# Side-chain edits in a minibinder against a bacterial response regulatory domain

A protein surface that mixes hydrocarbon with charge poses a problem for a binder. Nonpolar groups gain from being covered, whereas charged side chains and exposed backbone give up water on burial and generally need polar partners in return. The target here, a bacterial response regulatory domain-containing protein, presented such a surface, with nonpolar and aromatic residues lying among several lysines.

Target sequence: MRKVLIIDDEPYILLMLKKMLEKAGYEVDLASNGKEGLDLFGKNAADLVITDIIMPDKEGLEIILEMKKQRPDLKIIAISGGGRISPESYLECATHFGASRVFQKPFKQKELVSAVNELIAQ

Starting binder sequence: SNLSEAEVMARIAEWAKENNVPVFEAQQLYYVYEEAQGEGEGREELMELLDVRGLPASKEEFIKIVEQL

The second helix of the 69-residue binder made most of the initial contacts. Each variant was built from the best design so far, called the template, and compared with it. All structures and effects on binding were computed from predictions of the interface, and none was measured.

## Glu25 to Gly

Changing binder Glu25 to Gly, in the second helix, gave a variant that ranked worse. The glutamate had lain against target Glu10, an apparently unfavorable pairing of like charges, yet without it the binder could not be placed reliably. Glycine removes the whole side chain and tends to destabilize helices, which may have outweighed any electrostatic relief.

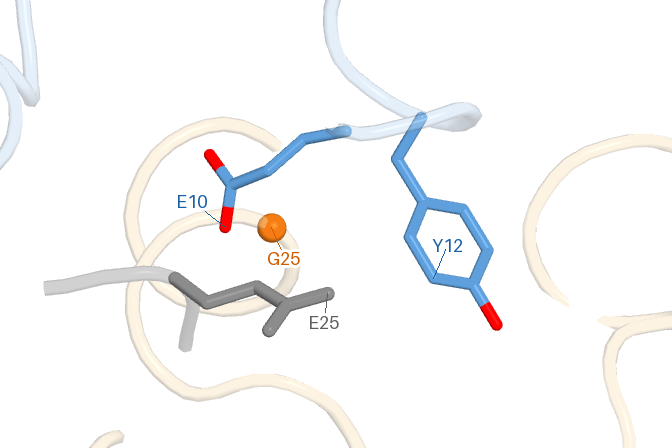
Binder Glu25 to Gly near target Glu10 and Tyr12, with the old side chain gray, the new residue orange and target residues blue. Each close-up shows one of several predicted models, with close polar atoms joined by dashes; some don't hold up in repeat predictions, and the text doesn't count them.

## Gln28 to Leu

Replacing binder Gln28 with Leu was predicted to impair binding. From the second helix, the glutamine had touched target Ile13, Met16, Pro106 and Phe107 and formed a hydrogen bond to the Phe107 backbone. Leucine might seem suited to such nonpolar neighbors, but its side chain cannot make that bond, and no dependable arrangement of the complex emerged.

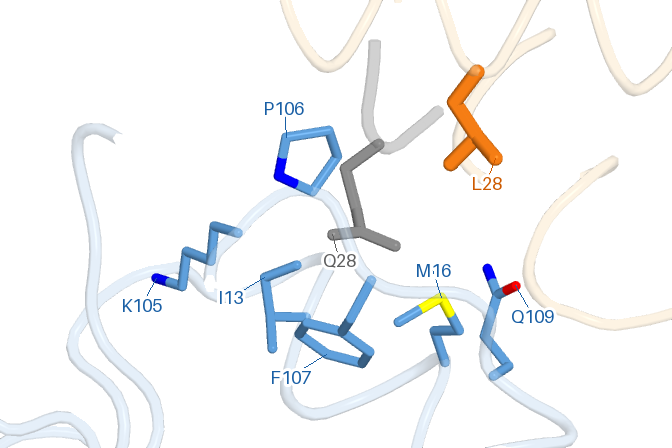
Gln28 to Leu, overlaid on the template's pose, among target Ile13, Met16, Pro106 and Phe107.

## Gln28 to Met

The variant with binder Gln28 changed to Met ranked worse. Its placement was also uncertain. Methionine is flexible and close to glutamine in length but has no amide, suggesting that reaching the nonpolar residues was insufficient without a partner for the target backbone.

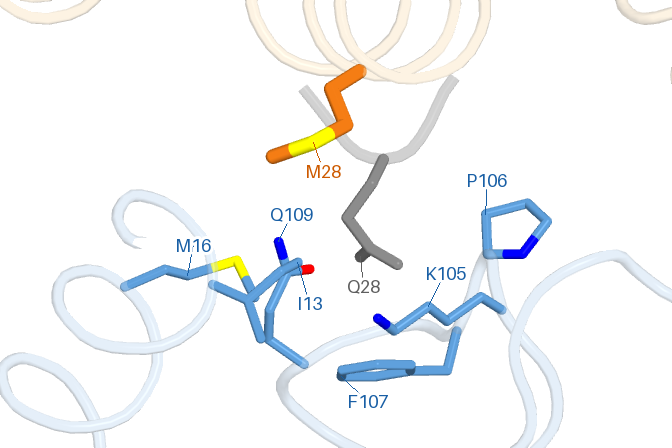
Gln28 to Met, overlaid on the template's pose, among target Ile13, Met16, Pro106 and Phe107.

## Phe24 to Leu

Editing binder Phe24 to Leu left the ranking about the same. The ring, in the second helix, had rested against target Gly82 and Lys105, while the smaller leucine reached only Gly82. The Lys105 contact therefore seemed to contribute little, and the starting design remained the template.

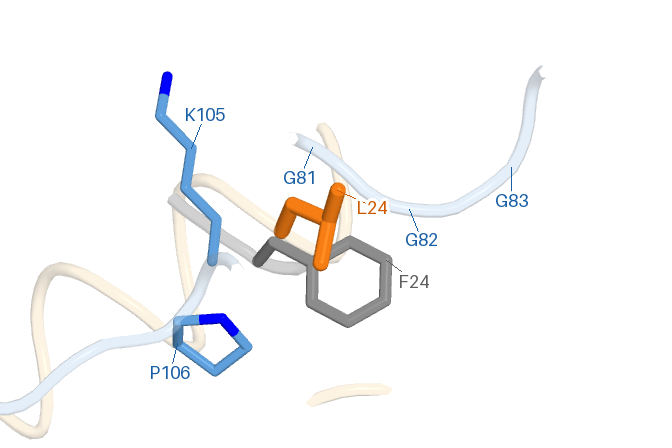
Phe24 to Leu beside target Gly82, Lys105 and Pro106.

## Glu35 to Lys

The edit of binder Glu35 to Lys was predicted to impair binding. This second-helix glutamate had formed a salt bridge with target Lys110, and the variant had no well-defined position on the target. Reversing the charge probably turned attraction into repulsion.

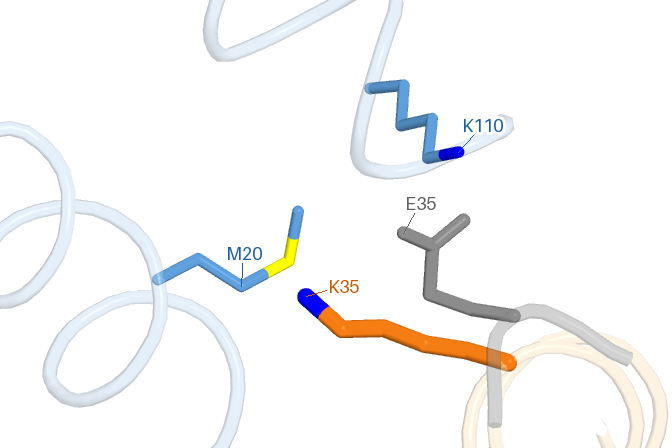
Glu35 to Lys near target Met20 and Lys110.

## Pro56 to Asn

With binder Pro56 changed to Asn, the design ranked far better and became the template. Neither residue at this loop position touched the target consistently, but the binder shifted as a whole. Binder Glu35 gained hydrogen bonds to the backbone of target Gln109 and Lys110, and binder Glu39 gained a salt bridge with target Lys23. Binder Lys59 lost its contact with target Tyr12. Proline restricts backbone geometry, so its removal may have let the helices settle differently against the site.

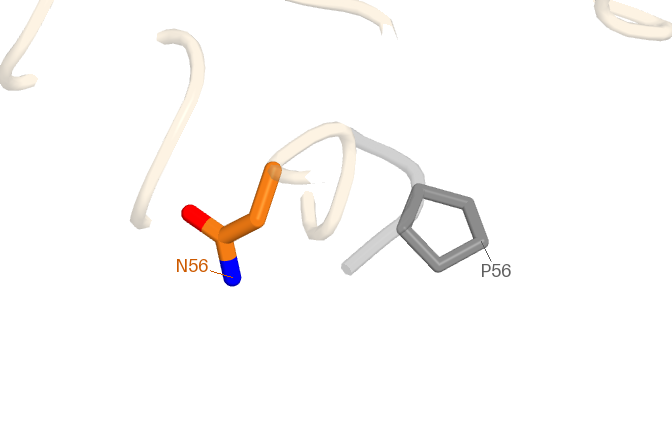
Pro56 to Asn, with the old binder overlaid on the new pose and no target residue close enough to be drawn.

## Glu39 to Gln

Changing binder Glu39 to Gln made little difference to the ranking and was not carried forward. At this second-helix position, the neutral amide only grazed target Lys23, where the acid had formed a salt bridge. The hydrogen bond from binder Glu35 to target Gln109 also disappeared. Neither interaction appeared essential to the preceding gain.

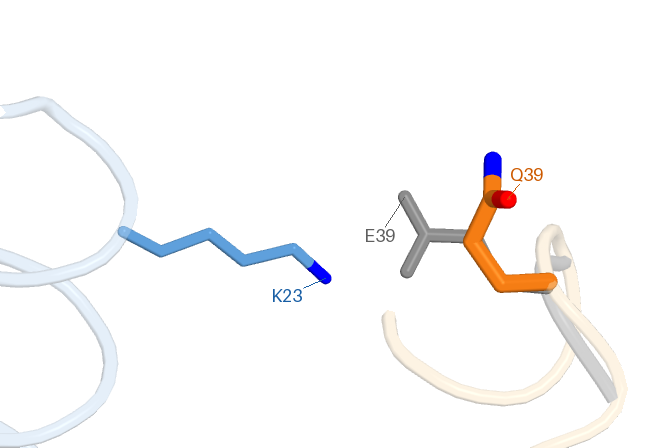
Glu39 to Gln beside target Lys23.

## Gln27 to Val, Glu48 to Gln and Val52 to Leu

Together, the binder edits Gln27 to Val, Glu48 to Gln and Val52 to Leu ranked far worse. Gln27, in the second helix, had touched target Pro106. In the third helix, Glu48 had lain against target Leu15 and paired with Lys19, while Val52 had met target Pro11 and Tyr12. The variant could not be positioned with confidence. A lost charge pair, crowding by leucine or valine's weak helix preference could each have contributed, but their effects were inseparable.

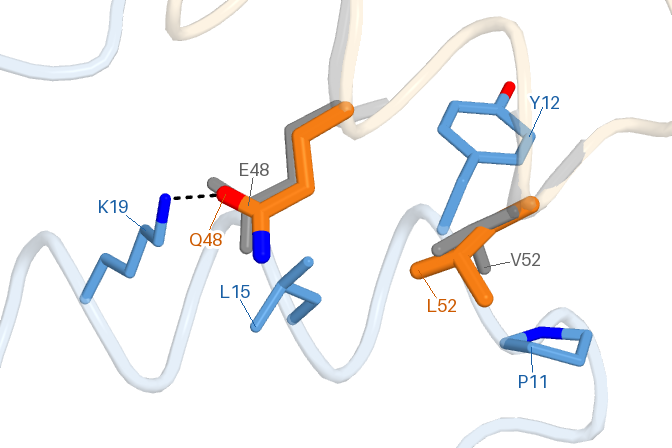
Val52 to Leu and Glu48 to Gln opposite target Pro11, Tyr12, Leu15 and Lys19.

## Glu25 to Lys

Replacing binder Glu25 with Lys was predicted to impair binding severely. In the template, the glutamate touched target Tyr12 and still lay close to target Glu10. Lysine kept the tyrosine contact and formed a salt bridge with Glu10. The contacts did not explain the outcome, which showed that an apparently better charge pairing need not improve the whole design.

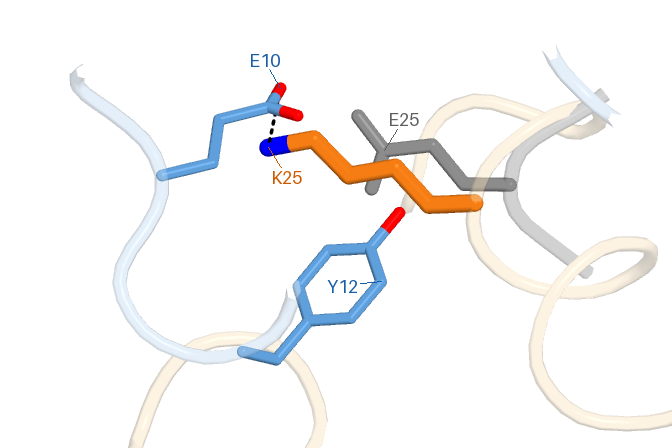
Glu25 to Lys beside target Glu10 and Tyr12.

## Glu25 to His, Leu29 to Gln and Glu35 to Asp

A variant combining binder Glu25 to His, Leu29 to Gln and Glu35 to Asp ranked far worse. Within the second helix, Glu25 and Leu29 had both touched target Tyr12, and Glu35 had bonded to the backbone of target Gln109 and Lys110. No reliable complex was predicted after the edits. Putting a polar residue in place of leucine beside an aromatic ring was one plausible cost, although no edit could be singled out.

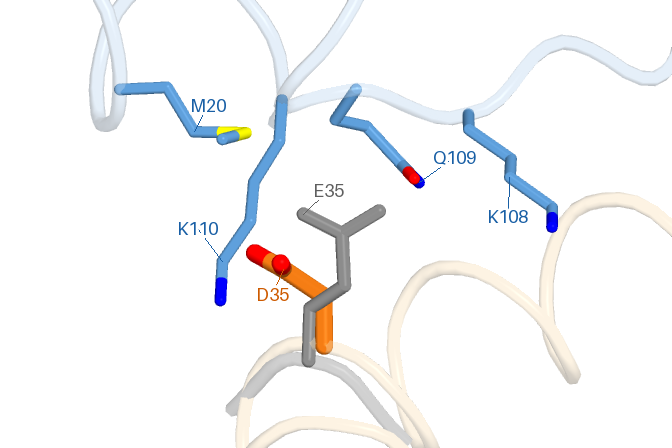
Glu35 to Asp near target Lys108, Gln109 and Lys110.

## Glu34 to Asp

Shortening binder Glu34 to Asp left the ranking essentially unchanged, and the template was retained. The second-helix glutamate had only brushed target Lys108, and aspartate made no persistent contact. So marginal an interaction probably offered little to lose.

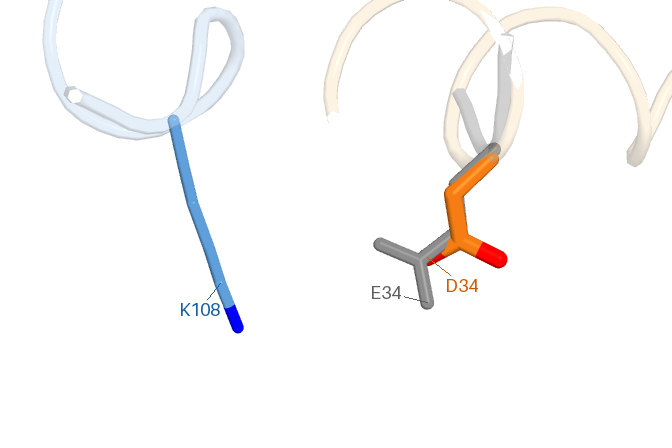
Glu34 to Asp near target Lys108.

## Leu29 to Phe

The edit of binder Leu29 to Phe was predicted to improve binding and was carried forward. Both side chains lay against target Tyr12. With the partner unchanged, the gain may have come from fit, since a phenyl ring offers a broad, flat nonpolar face to a tyrosine.

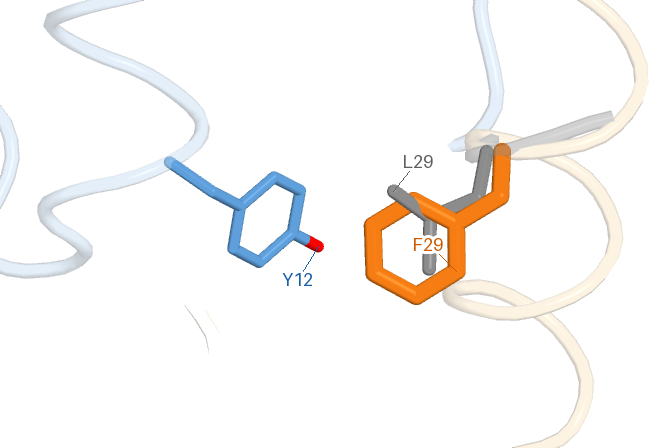
Leu29 to Phe against target Tyr12.

## Glu39 to Asp

With binder Glu39 changed to Asp, the variant ranked about level with the template and was not adopted. The shorter acid preserved the salt bridge with target Lys23. Taken with the glutamine result, this suggested a position tolerant of changes in both length and charge.

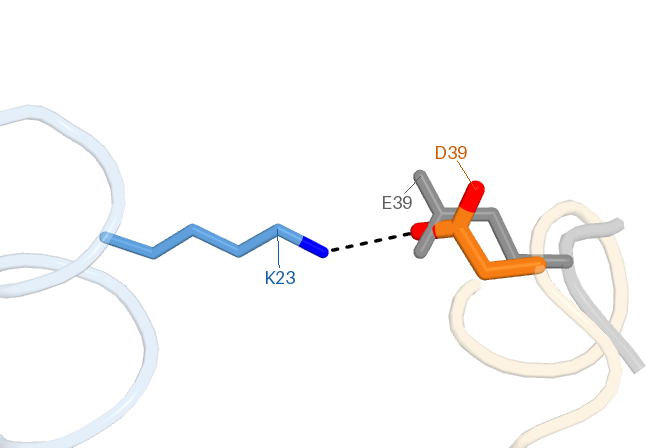
Glu39 to Asp beside target Lys23.

## Tyr30 to Phe, Glu35 to Asp and Glu45 to Ile

The combination of binder Tyr30 to Phe, Glu35 to Asp and Glu45 to Ile ranked better and became the template. Position 30, in the second helix, had no regular target contact before or after. Asp35 still touched target Gln109 but lacked the glutamate's backbone hydrogen bonds. In the third helix, Ile45 exchanged a salt bridge with target Lys19 for packing, plausibly against the lysine's hydrocarbon stem. No single edit could be credited, but the result showed that Asp35, also present in an earlier and much poorer variant, could be accommodated.

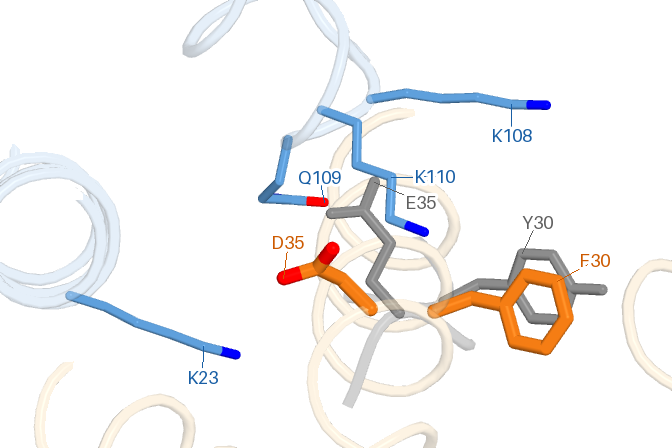
Glu35 to Asp and Tyr30 to Phe, with target Lys23, Lys108, Gln109 and Lys110.

## Gln28 to Val

Changing binder Gln28 to Val gave a variant that ranked far worse. The template's glutamine touched target Met16, Pro106 and Phe107 and retained its backbone hydrogen bond, whereas the variant's placement was unresolved. Short, branched valine probably supplied neither the reach nor the polar group needed.

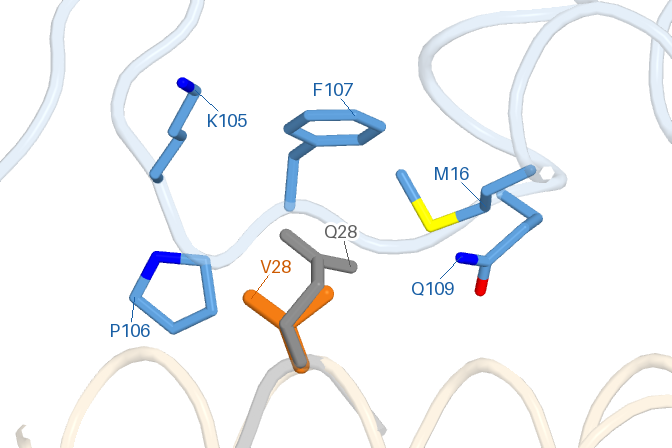
Gln28 to Val, overlaid on the template's pose, among target Met16, Pro106 and Phe107.

## Gln28 to Asn

The edit of binder Gln28 to Asn was predicted to impair binding. Asparagine kept the hydrogen bond to the target Phe107 backbone and the contact with Pro106, but it no longer nestled against Met16 or Phe107. Alongside the nonpolar replacements, this implied that the position needed both an amide and glutamine's length.

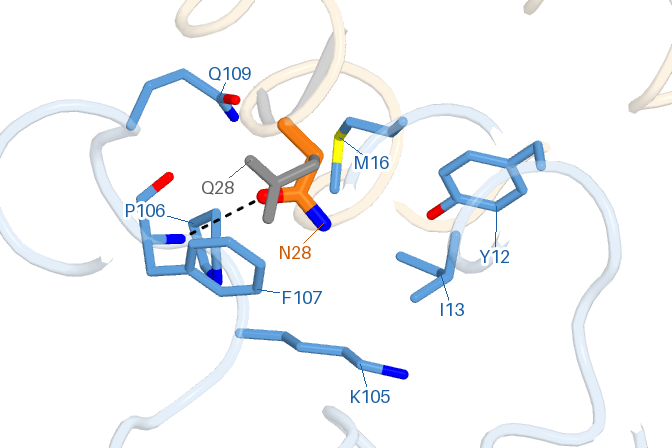
Gln28 to Asn among target Met16, Pro106 and Phe107.

## The final design

The best design carried Leu29 to Phe, Tyr30 to Phe, Glu35 to Asp, Glu45 to Ile and Pro56 to Asn. It ranked far better than the starting binder, and its interface was predicted with confidence.

Final binder sequence: SNLSEAEVMARIAEWAKENNVPVFEAQQFFYVYEDAQGEGEGREILMELLDVRGLNASKEEFIKIVEQL

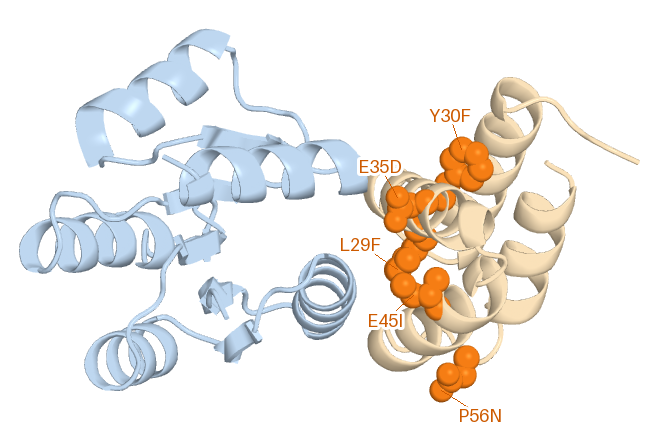
The final complex, with the target pale blue, the binder pale orange and side chains that differ from the start as orange spheres.

## What the predictions favored at this site

The clearest preference was for glutamine at binder position 28, which could bond to the target Phe107 backbone while reaching Met16 and Pro106. Around it, binder Gln27 and Tyr31 also covered target Pro106, and binder Val32 met target Met16. Target Tyr12 favored phenylalanine over leucine at binder position 29. From the third helix, binder Leu49 and Val52 supplied nonpolar contacts along the target stretch from Pro11 to Met16, and binder Glu48 and Ile45 met target Lys19, although none of these was tested alone.

The predictions also favored an acid at binder position 35, glutamate at 25 despite the neighboring target acid, and asparagine over proline in the loop at 56. Binder positions 24, 34 and 39 tolerated the conservative edits tried. The changes to avoid were a nonpolar or shorter side chain at binder position 28, lysine at 35, and glycine or lysine at 25.